Client: A tryptophan sits on one strand of the site on my target, a bacterial DOMON domain-containing protein. I have a helical minibinder for that site.

Target: MFCPETFPIILGHEPAASNAVADTSDAICLKGANGVLIIVTEYTAGGDTDLVLTVHEGDTAAVAAAGTYPITTGAEFPIWVNTDCATSDAMVRQTDGLGYTIDATTTKNYMVAFYIPAAILTSGRDWVALGTSGGNAGNIASVIYILDGARYKQTTPPTAIA

Starting binder: SSDADEEAMLNALAKAFQAKNVKKMKKAVEDFQEEMEEDADGEAESAEARQEMMLKLMLKINKVNAEVEKEFHEELQEMKKRMG

Consultant: Every structure and binding change here is a computational prediction, not an observation. The residues being changed are the binder's, and their contact partners are the target's.

Client: M54, on helix 2, rests against F7, L37, Y115 and D148. Does M54->W strengthen binding?

Consultant: No, predicted binding gets weaker. Tryptophan keeps those partners and hydrogen-bonds to D148, but binder L59 loses M91. The rigid ring may fit less well than flexible methionine.

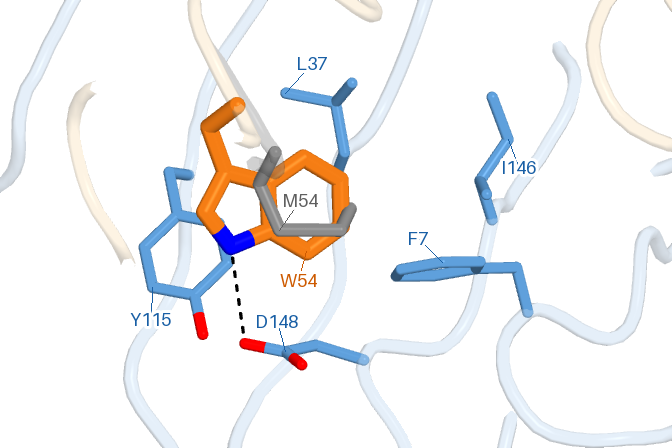
M54->W near target F7, L37, Y115 and D148, with the old side chain gray, the new one orange and target residues blue. Dashes in these pictures mark polar contacts in a single prediction; only those that persist from model to model count as bonds in the text.

Client: N21, on helix 1, grazes T41. R50, on helix 2, salt-bridges D148 and hydrogen-bonds to the G149 backbone. Is N21->V + R50->T predicted to bind better?

Consultant: No, far worse, and no reliable pose emerges. Losing arginine's charge and reach is a plausible cause, though the two changes can't be separated.

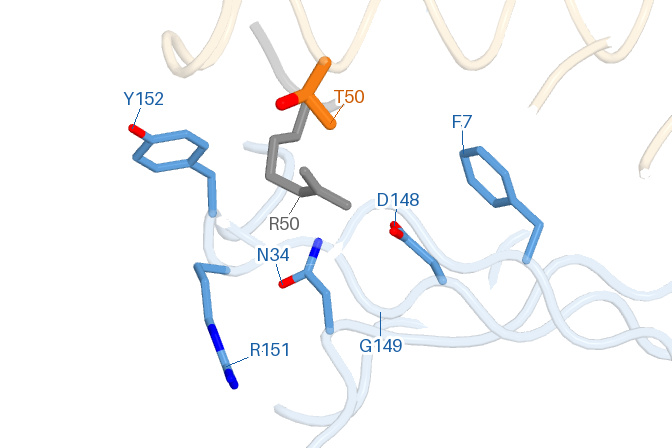
R50->T near target D148 and G149.

Client: Q18, on helix 1, touches P15 and I140 and hydrogen-bonds to T41. How's binding affected by Q18->A?

Consultant: Positively, in the prediction, so this becomes the running best. Alanine keeps only P15, while binder M25 reaches T41. A smaller side chain may let the helix settle more comfortably.

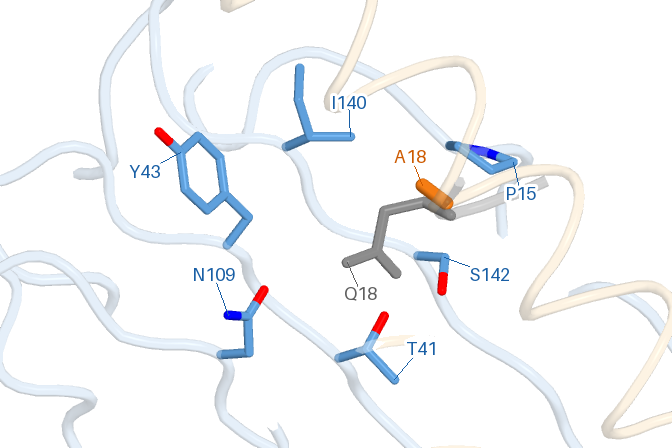
Q18->A near target P15, T41 and I140.

Client: Loop residue E43 has no lasting contact, and L57, on helix 2, touches F7. Does E43->N + L57->F strengthen binding?

Consultant: No, predicted binding gets much weaker. N43 stays free and F57 still meets F7, but the binder shifts: its F32 loses F7, and its E69 loses C85 and A86. The larger ring may crowd the interface.

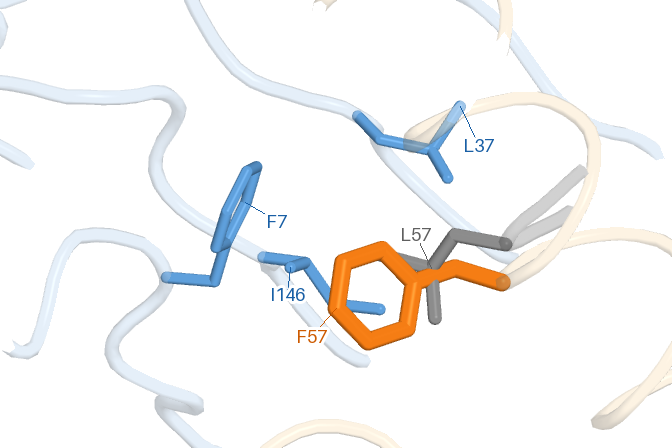
L57->F near target F7, L37 and I146.

Client: N11, on helix 1, hydrogen-bonds to the A137 backbone. Is N11->Y predicted to be the better binder?

Consultant: No, comparable, so it isn't kept. Tyrosine trades that bond for packing on G138 and I140, apparently an even exchange.

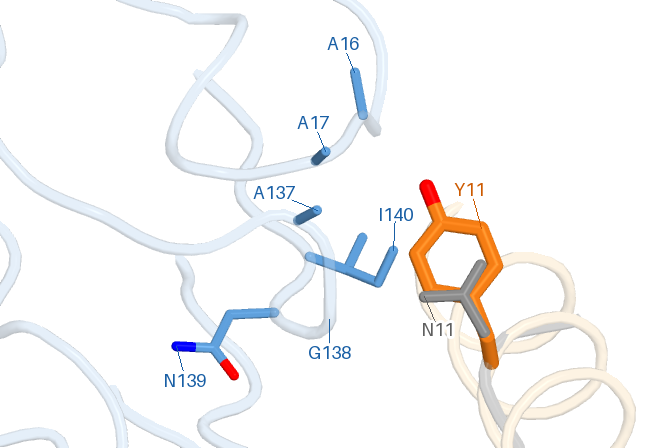
N11->Y near target A137, G138 and I140.

Client: Loop residue A40 just brushes F2. How's binding affected by A40->F?

Consultant: It isn't, really, in the model. The ring lies against F2 and C3, but binder M25 and Q33 lose contacts, perhaps cancelling any gain.

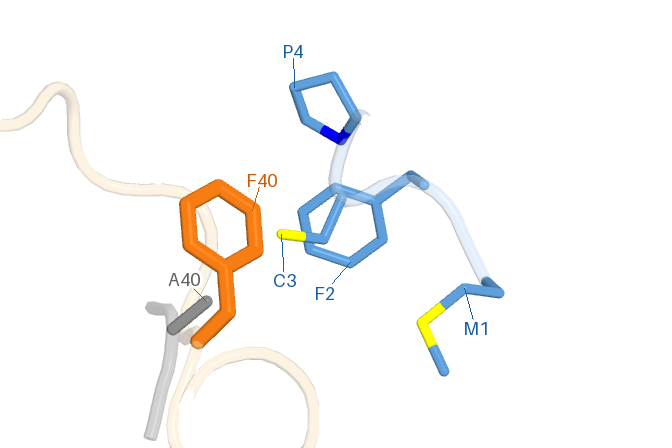
A40->F near target F2 and C3.

Client: K26, on helix 1, touches I9, while Q51, on helix 2, has no regular partner. Does K26->F + Q51->R strengthen binding?

Consultant: Yes, it strengthens predicted binding, and both join the running best. F26 spreads across I9, I10, L11 and I144, while R51 makes no steady contact here. Covering that hydrophobic patch probably helps, but neither change appears alone.

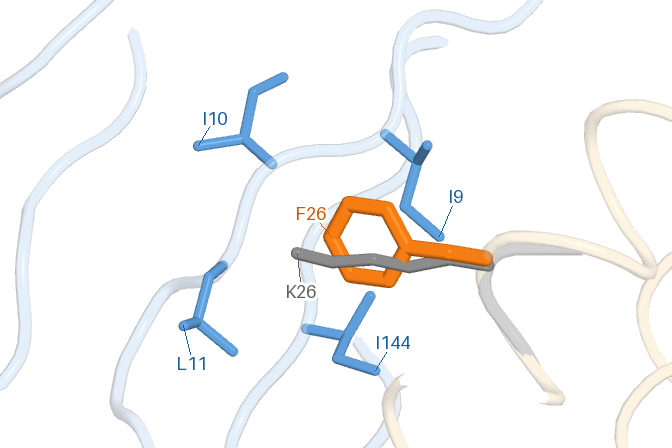
K26->F near target I9, I10, L11 and I144.

Client: M25, on helix 1, sits against I144, and R50 pairs with D148. Is M25->L + R50->M predicted to bind better?

Consultant: No, far worse. L25 keeps I144, while M50 touches F7 and A150 without the salt bridge. Both designs replacing R50 fare badly, suggesting its charge matters, though each carries another change.

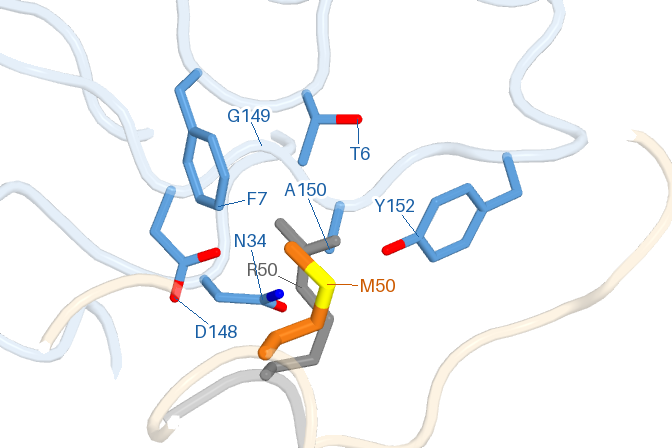
R50->M near target F7, D148 and A150.

Client: E30, on helix 1, has no stable contact. How's binding affected by E30->K?

Consultant: Hardly at all, by prediction. Lysine finds no steady partner either, so the change isn't kept.

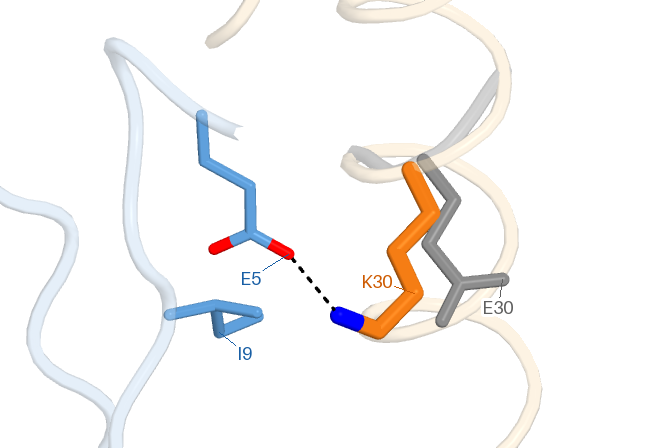
E30->K near target E5 and I9.

Client: On helix 2, L57 touches F7, and A66 touches C85 and D89. Does L57->Q + A66->D strengthen binding?

Consultant: No, predicted binding gets much weaker. Q57 meets F7 and I146, and D66 keeps only C85. A polar group among hydrophobic residues could be costly, as could an acid beside the target's D89.

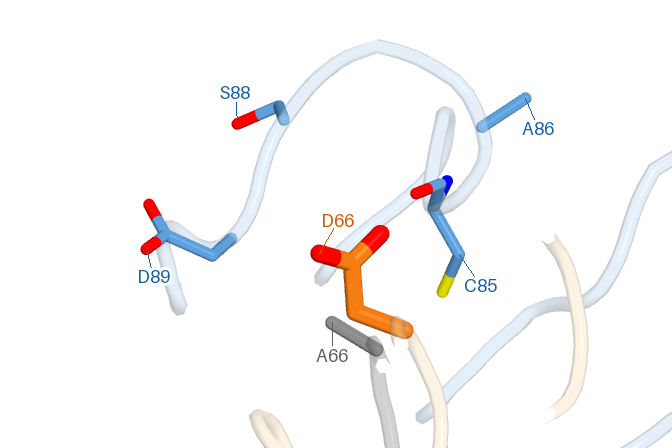
A66->D near target C85 and D89.

Client: E30 is still unpaired. On helix 2, L55 leans on the site's tryptophan, W80, and N65 touches C85 and M111. Is E30->K + L55->I + N65->M predicted to bind better?

Consultant: Yes, better, and all three enter the running best. K30 salt-bridges E5, I55 keeps W80, and M65 spans T41, C85, N109 and M111. Binder K63 also pairs with D89. Methionine's nonpolar reach may help, but the credit can't be divided, and E30->K alone makes little difference.

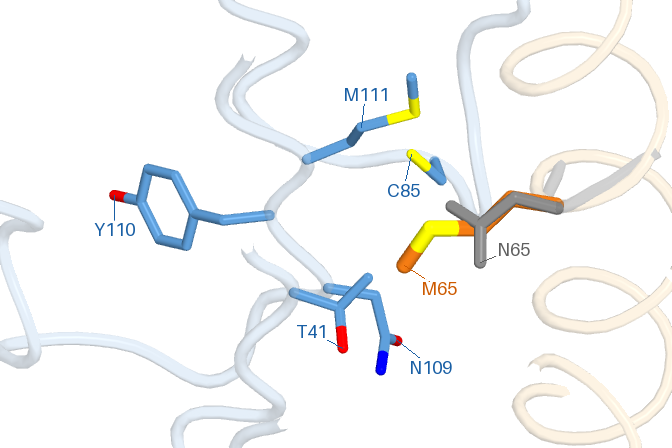
N65->M near target T41, C85, N109 and M111.

Client: N11 bonds to the A137 backbone, K15 on helix 1 touches I140, and A66 touches D89. How's binding affected by N11->R + K15->L + A66->V?

Consultant: Very little, in the model. R11 keeps the bond, L15 adds P15 and V66 adds C85. Binder N62 and K63 lose contacts with D89, possibly offsetting that.

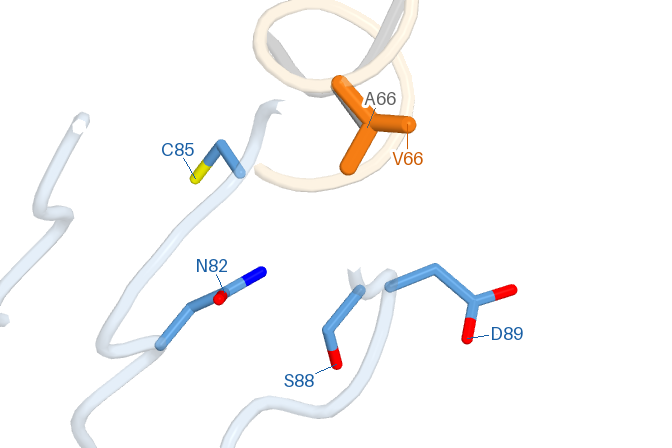
A66->V near target C85 and D89.

Client: I61, on helix 2, rests on M111. Does I61->L strengthen binding?

Consultant: No, predicted binding stays about the same. Leucine only skims I39, M111 and I146, while binder L57 gains I146, perhaps compensating.

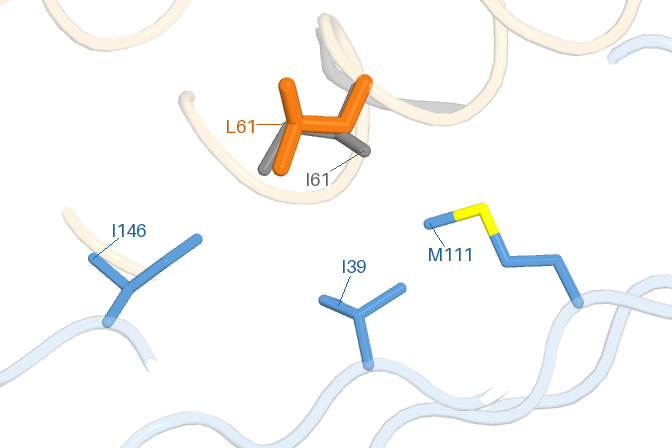
I61->L near target I39, M111 and I146.

Client: E7, on helix 1, has no consistent partner, and A66 touches D89. Is E7->A + A66->V predicted to bind better?

Consultant: No, comparable. A7 stays free, and V66 again adds C85 while binder N62 and K63 lose contacts with D89. Valine seems tolerated, without benefit.

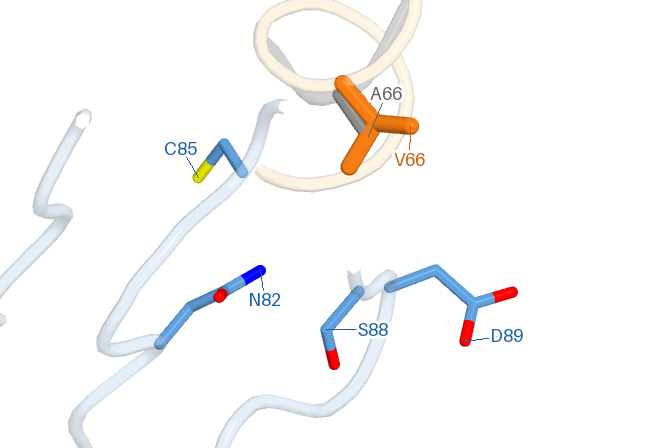
A66->V near target N82, C85 and D89.

Client: A47, on helix 2, makes no lasting contact. How's binding affected by A47->P?

Consultant: It isn't, really, by prediction. Proline stays clear of the target too, which probably explains it.

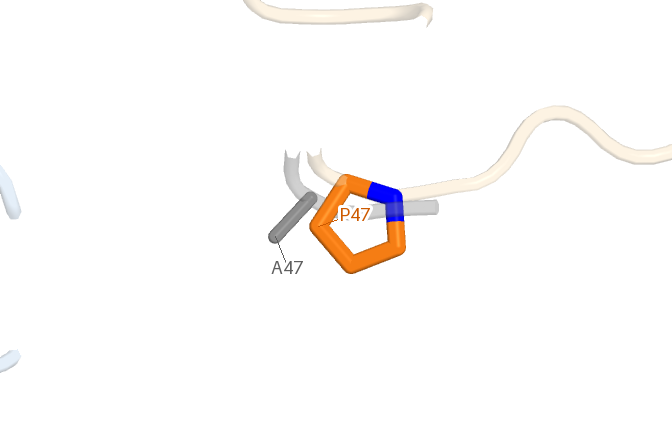
A47->P, with no target residue close enough to draw.

Client: F26 covers I9, I10, L11 and I144, M36 on helix 1 touches F7, and R51 now lies against Y115. Does F26->V + M36->I + R51->Y strengthen binding?

Consultant: No, predicted binding stays about the same. V26 keeps only I9, I36 holds F7, and Y51 reaches P78, W80 and Y115. Packing gained at 51 may balance packing lost at 26.

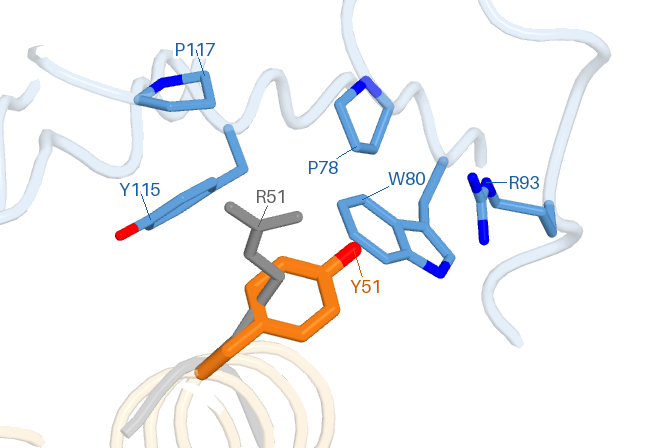
R51->Y near target P78, W80 and Y115.

Client: On helix 2, N62 hydrogen-bonds to N82 and the D89 backbone and touches M91 and M111, while F72 rests on Y43 and N109. Is N62->I + F72->Q predicted to bind better?

Consultant: No, far worse. I62 packs in the same spot but can't form those side-chain hydrogen bonds, and Q72 scarcely reaches its partners. Either loss could be responsible.

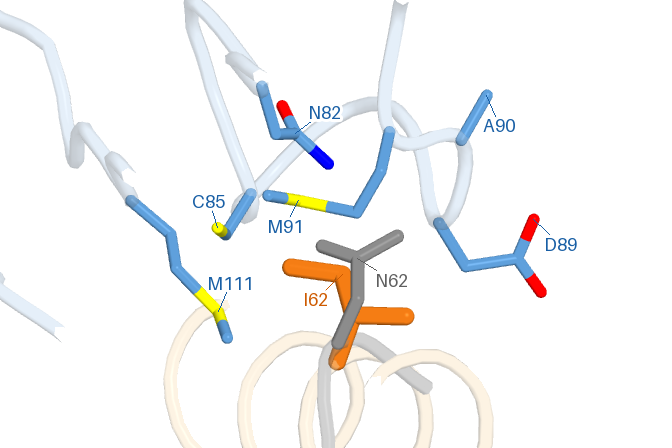
N62->I near target N82, D89, M91 and M111.

Client: Which design is best overall?

Consultant: The one carrying Q18->A + K26->F + E30->K + Q51->R + L55->I + N65->M. It is predicted to bind far better than the start, with a confidently modelled interface.

Final binder: SSDADEEAMLNALAKAFAAKNVKKMFKAVKDFQEEMEEDADGEAESAEARREMMIKLMLKINKVMAEVEKEFHEELQEMKKRMG

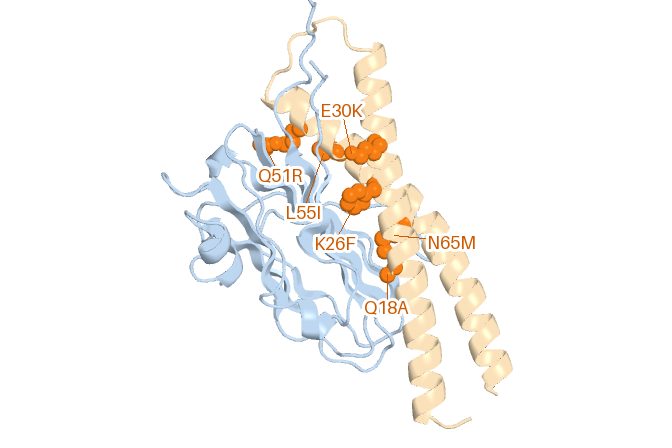
The final complex, target pale blue and binder pale orange, with side chains that differ from the start as orange spheres.

Client: So what does this target want?

Consultant: The predictions favor nonpolar side chains along both helices. On helix 1, that means a small residue at 18, facing the target's P15, and phenylalanine at 26 over its I9 to L11, though valine passes alongside other changes. On helix 2, it means methionine at 54, leucine at 57 against the target's F7, I55 and M58 on its W80, methionine at 65 by its M111, and phenylalanine at 72 on its Y43.

They also favor keeping two polar anchors: binder R50 with target D148, and binder N62 with target N82 and D89. Binder positions 11, 40 and 47 appear tolerant. The predictions argue against tryptophan at 54 and, less certainly because the changes come in pairs, against an aromatic or polar residue at 57, an acid at 66, or replacing either anchor.